# Substitutions in a nanobody against an archaeal PRC-barrel protein

The nanobody covered an acidic surface of an archaeal PRC-barrel domain-containing protein. The site consisted mostly of loops, with a few hydrophobic side chains and arginines among the carboxylates. All structures and all shifts in binding came from computation, and none was checked by experiment.

Target sequence: MASFSSEIIGRDVVDLEGAMFGVVTDLRLTPTTGVLTHVLVQHTPEIDPERLPWSTRNGIVEVPVSEVDRIANFVHLRR

Starting nanobody: QLQLQESGPGLVKPSETLSLTCTVSGGSVSDSDYDWGWIRQPPGKGLEWIGHIDHSGRTKYNPSLENRVTISVDTSKNQFSLKLSSVTAADTAVYYCARRRYYRRKFLNAAYRGQGTLVTVSS

Residues are numbered sequentially along each chain, not by an antibody scheme. At the start, CDR3 made most of the contacts, reaching target stretches D15–F21 and P45–L52, while CDR1 touched target E17 and R51. Each candidate was built on and compared with the baseline, the best design up to that point.

## R104→I

R104→I in CDR3 was predicted to be neutral, and the baseline stayed. The arginine had formed a salt bridge with target D15, hydrogen-bonded to the M20 backbone and rested against I47. Isoleucine only grazed target E46, I47 and R51, and binder Y103 lost its hydrogen bond to the target R79 backbone. The contacts did not explain why the ranking held.

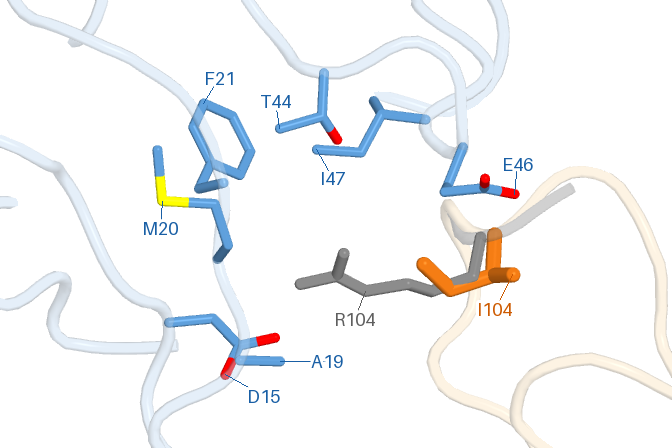
R104→I, with the old side chain gray, the new one orange and target residues, including D15, M20 and I47, blue. Here and below, any dashes link polar atoms that lie close in one sampled model; the text follows the consensus of the predictions, so the two can differ.

## R105→V

Computed binding went down with R105→V. The arginine had lain along target E46, I47 and D48 and hydrogen-bonded to the backbone of P45 and I47. Valine could not be placed reliably, but its short, nonpolar side chain cannot donate such bonds.

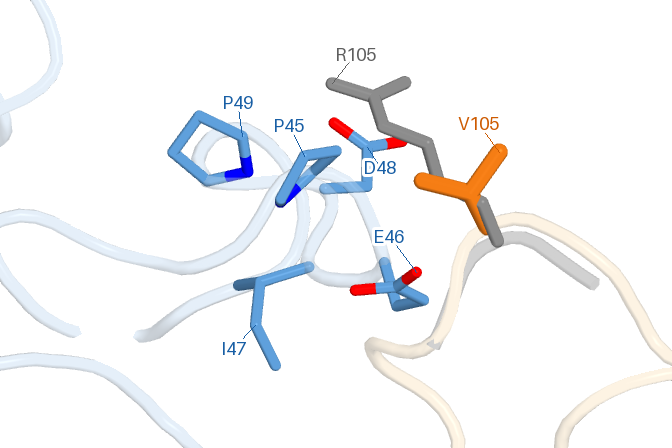
R105→V beside target P45, E46, I47 and D48.

## R101→D

The R101→D candidate ranked worse. This CDR3 arginine had formed salt bridges with target D15 and E17. The position of aspartate was uncertain, though repulsion from those carboxylates was a plausible cause.

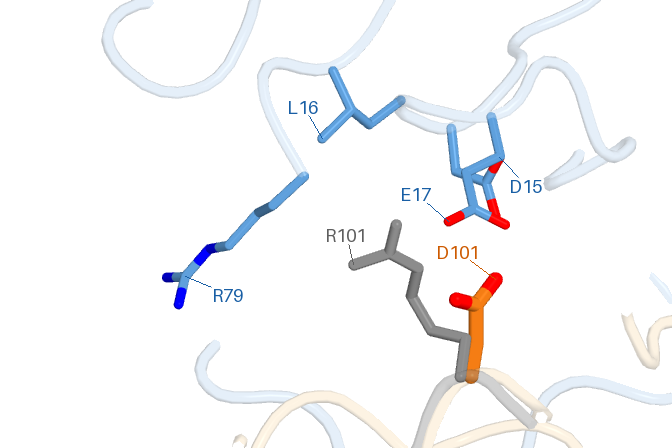
R101→D near target D15, L16 and E17.

## R104→S

R104→S was predicted to be deleterious. No dependable pose emerged, but serine was probably too short to span target D15, M20 and I47 as arginine had.

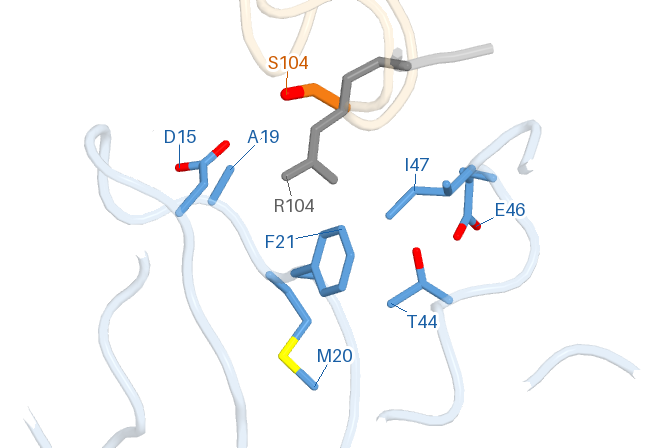
R104→S with target D15, M20 and I47.

## R101→L

Predicted affinity rose with R101→L, which became the baseline. Leucine gave up the salt bridges to target D15 and E17 and instead fitted against D15, L16 and E17. Binder Y112 gained contact with target E17, while hydrogen bonds from binder Y34 to target E17 and binder Y103 to target D15 disappeared. Together with the aspartate result, this suggested that nonpolar packing suited the position better than either charge, despite its acidic neighbors.

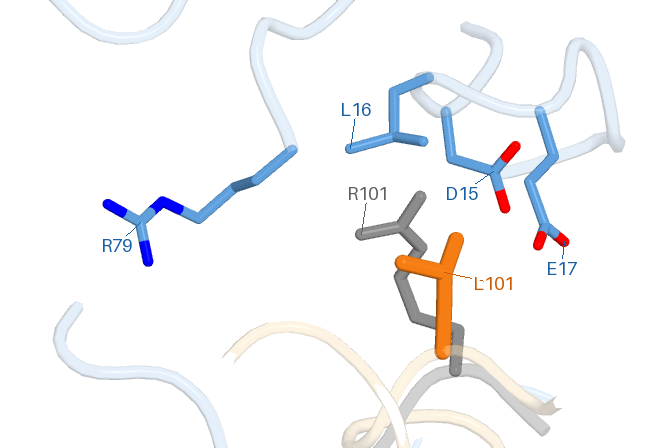
R101→L alongside target D15, L16 and E17.

## R104→I

On the L101 baseline, R104→I ranked far worse. Arginine here paired with target D15, hydrogen-bonded to the A19 and M20 backbone and leaned on I47, whereas isoleucine had no reliable placement. The same substitution had been neutral earlier, so its cost depended on the surrounding design.

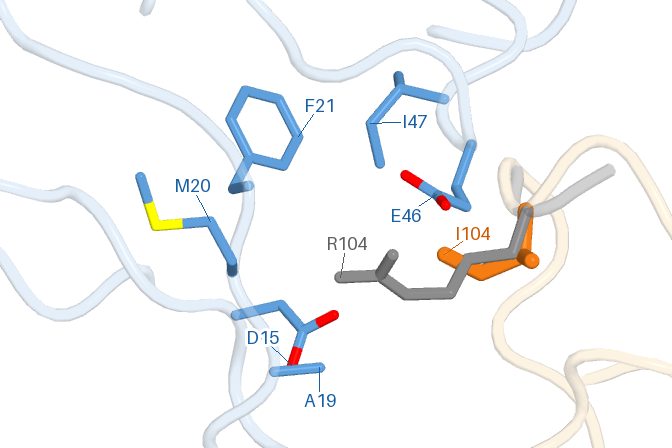
R104→I near target D15, A19, M20 and I47.

## R105→S

Computed binding dropped sharply with R105→S. Serine kept the main-chain hydrogen bond with target E46 and bonded to that backbone through its hydroxyl. However, arginine's bonds to the target P45 and I47 backbone were lost, along with its packing on that loop and the D48 salt bridge it made in this baseline. Binder Y112 also came away from target E17.

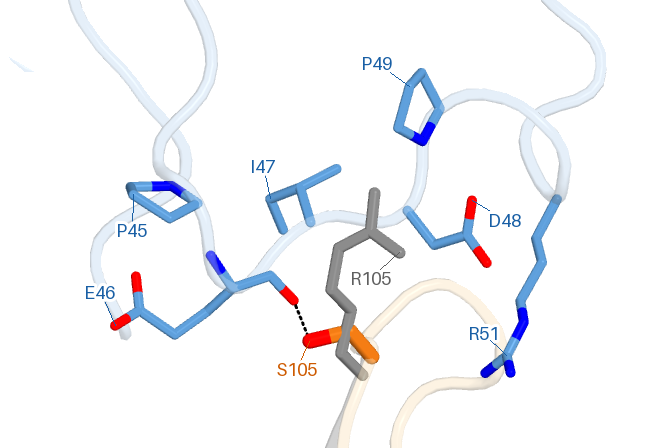
R105→S beside target P45, E46, I47 and D48.

## D35→W

With D35→W in CDR1, the nanobody was predicted to bind more weakly. Tryptophan lay against target R51 where aspartate had made a salt bridge, and binder L101 lost touch with target L16. The ring's surface apparently did not make up for the charge pair.

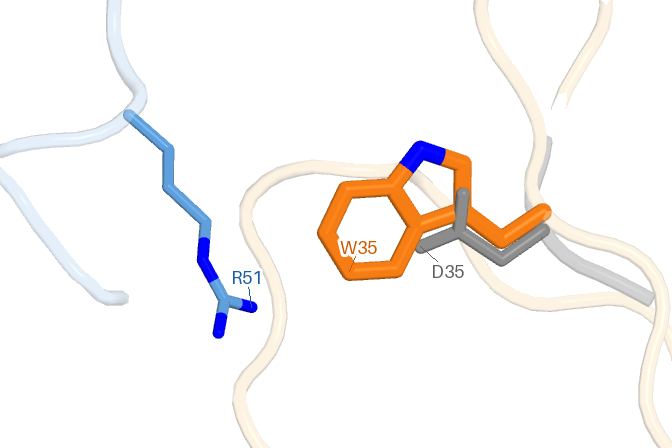
D35→W next to target R51.

## Y102→E

Y102→E in CDR3 ranked worse. Glutamate kept the backbone hydrogen bond to target R51 but replaced tyrosine's packing there with a salt bridge. Binder Y103 gained contact with target R51, and binder R104 paired with target E46, while binder L101 and Y112 parted from target L16 and E17, respectively. Exposed salt bridges compete with water, so they may have been worth less than the lost packing.

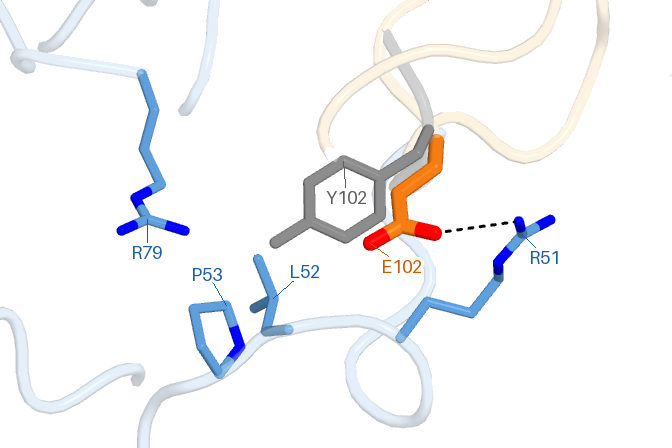
Y102→E with target R51, L52 and P53.

## R104→M

Predicted affinity fell steeply with R104→M. The variant's pose was uncertain. Methionine is long and flexible, but lacks the charge and donors that arginine offered target D15, A19 and M20, suggesting that length alone was insufficient.

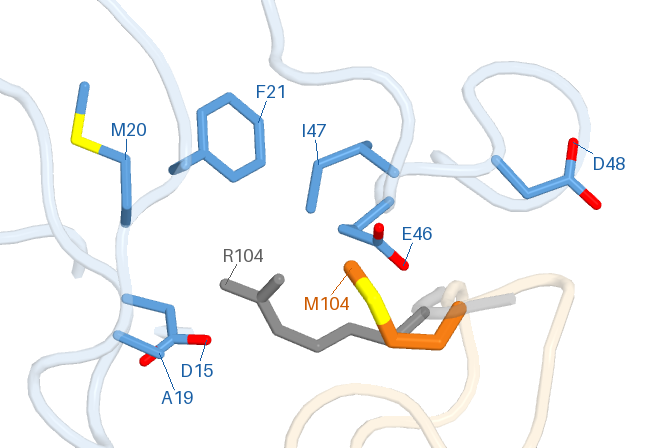
R104→M laid onto the earlier design's pose, near target D15, A19, M20 and I47.

## A111→K

A111→K in CDR3 was predicted to be beneficial and joined L101 in the baseline. Alanine had made no lasting contact, whereas lysine reached the backbone of target E17 with a hydrogen bond. Its positive charge may also have suited the acidic surroundings.

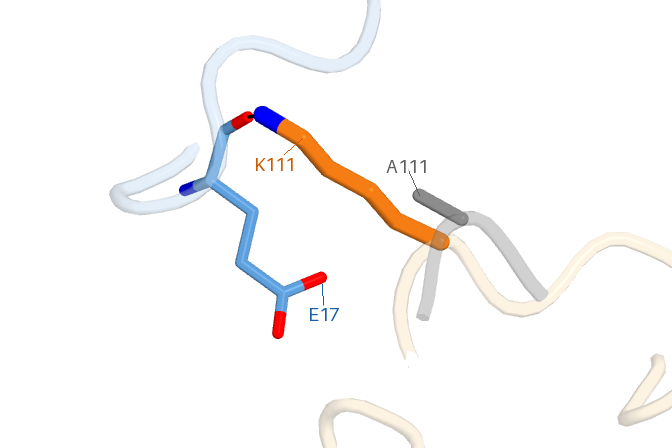
A111→K beside target E17.

## R104→T

The R104→T candidate was predicted to bind much more weakly. Threonine merely brushed target E46 and I47, without arginine's links to D15, A19 and M20. A salt bridge between binder D33 and target R79 was also lost.

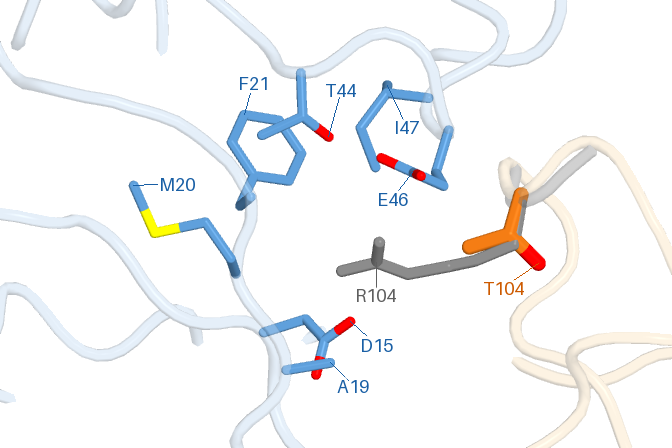
R104→T with target D15, M20, E46 and I47.

## Y103→H

Y103→H in CDR3 ranked far worse. Tyrosine had nestled among target F21, I47, L52 and R79, hydrogen-bonding to the R79 backbone and, through its main chain, to D48. Histidine could not be placed with confidence; its smaller, more polar ring probably filled this largely hydrophobic site poorly.

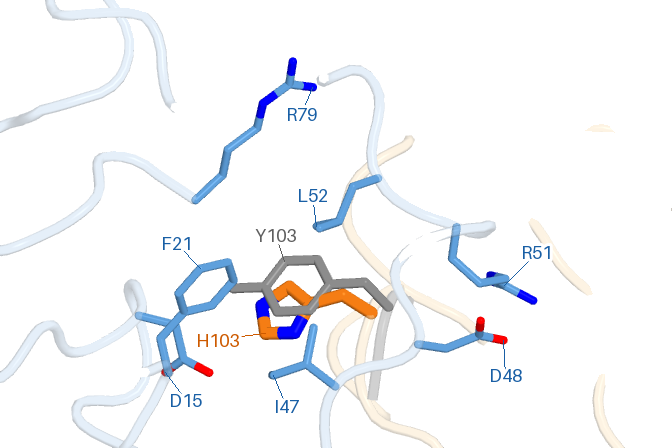
Y103→H among target F21, I47, L52 and R79.

## R104→G

Computed binding went far down with R104→G, and the resulting pose was unreliable. Glycine left no side chain to reach target D15, A19, M20 or I47, and may also have loosened CDR3.

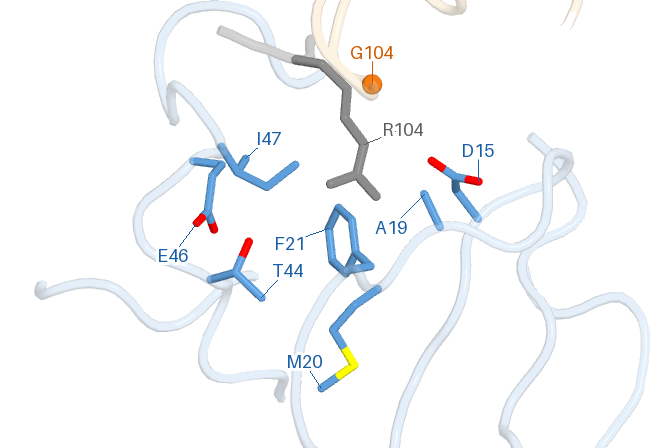
R104→G near target D15, A19, M20 and I47.

## Y103→E

Y103→E was predicted to be strongly deleterious. No trustworthy pose was obtained. In tyrosine's place, glutamate would bring a charge against target F21, I47 and L52, which, like the histidine result, pointed to a need for a large, mostly nonpolar ring.

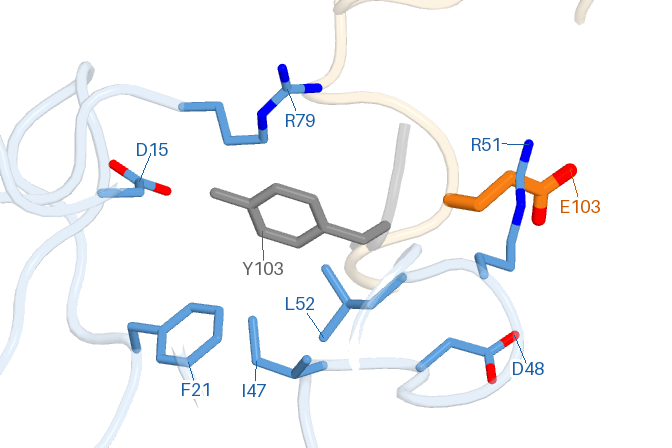
Y103→E laid onto the earlier design's pose, with target F21, I47, L52 and R79.

## R104→I

With L101 and K111 in place, R104→I again ranked far worse. Isoleucine's position was unresolved, but a hydrocarbon side chain cannot reproduce arginine's polar bonds to target D15, A19 and M20.

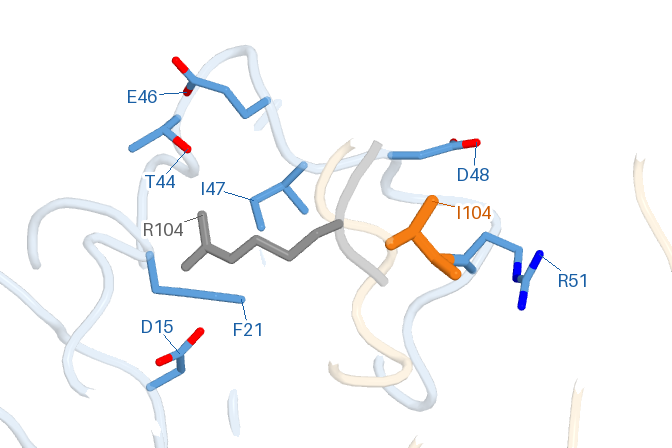
R104→I beside target D15, F21, E46 and I47.

## K106→S

The K106→S candidate was predicted to bind more tightly and became the baseline. Neither lysine nor serine at this CDR3 position touched the target consistently, so the contacts did not explain the gain.

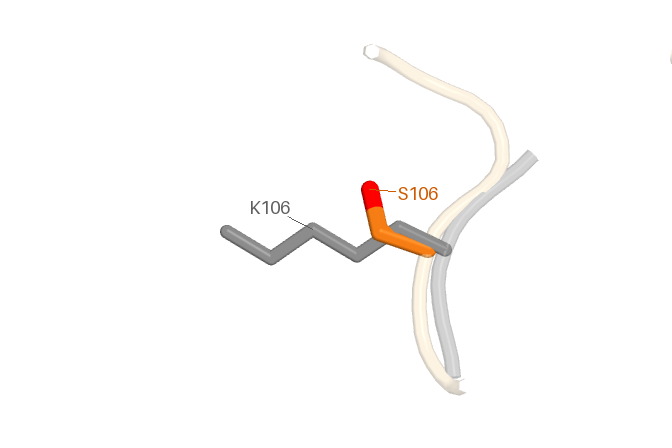
K106→S, with no target residue close enough to be drawn.

## R104→I

On the S106 baseline, predicted affinity fell sharply with R104→I. Isoleucine only skimmed target D15, E46 and I47, giving up the salt bridge to D15 and the bonds to the A19 and M20 backbone. New packing of binder Y103 against target D15 evidently did not compensate.

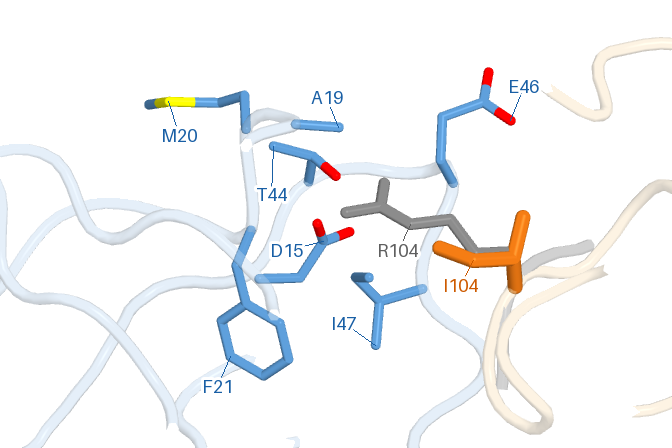
R104→I with target D15, M20, E46 and I47.

## R104→T

R104→T also ranked far worse on this baseline. Threonine made only glancing contact with target E46 and I47, and the loss of arginine's bonds to D15, A19 and M20 was again the likely cause.

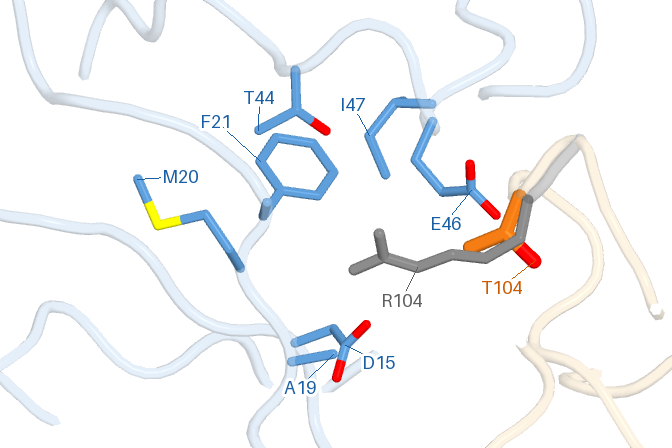
R104→T near target D15, M20, E46 and I47.

## R101→L + K106→S + A111→K

The best design overall carried R101→L + K106→S + A111→K. It ranked far better than the start, and its interface was predicted with moderate confidence.

Final nanobody: QLQLQESGPGLVKPSETLSLTCTVSGGSVSDSDYDWGWIRQPPGKGLEWIGHIDHSGRTKYNPSLENRVTISVDTSKNQFSLKLSSVTAADTAVYYCARRLYYRRSFLNAKYRGQGTLVTVSS

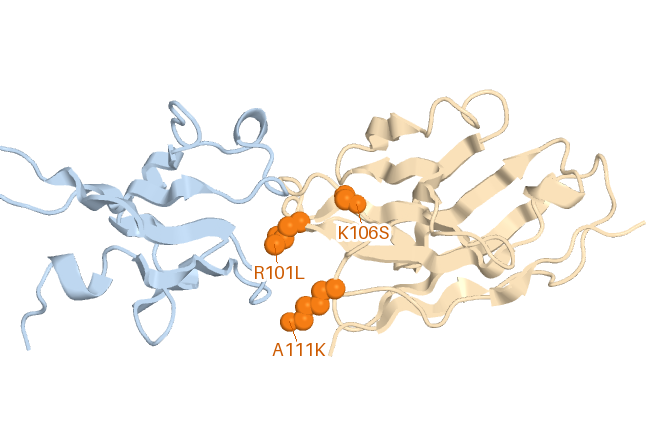
The whole final complex, with the target pale blue, the binder pale orange and the side chains that differ from the start as orange spheres.

## What the predictions favored

The predictions favored an interface carried by binder Y103, R104 and R105. Position 103 called for tyrosine's large ring among target F21, I47 and L52. Position 104 called for arginine to reach target D15 and the A19–M20 backbone, and position 105 for arginine along target P45–D48.

Around this core, the models preferred leucine at binder position 101 against target D15–E17, and lysine at 111 within reach of the target E17 backbone. Target R51 was best served by a charge pair with binder D35 and packing from binder Y102. Serine outranked lysine at binder position 106 for no visible reason.

The substitutions to avoid were short or nonpolar side chains at binder positions 104 and 105, although isoleucine at 104 was tolerated in the starting design. Histidine or glutamate at 103, an acid at 101 or 102, and tryptophan at 35 were also disfavored. Charge matching alone was a poor guide on this surface: predicted affinity rose when position 101 traded salt bridges for packing, and fell when position 102 made the opposite trade.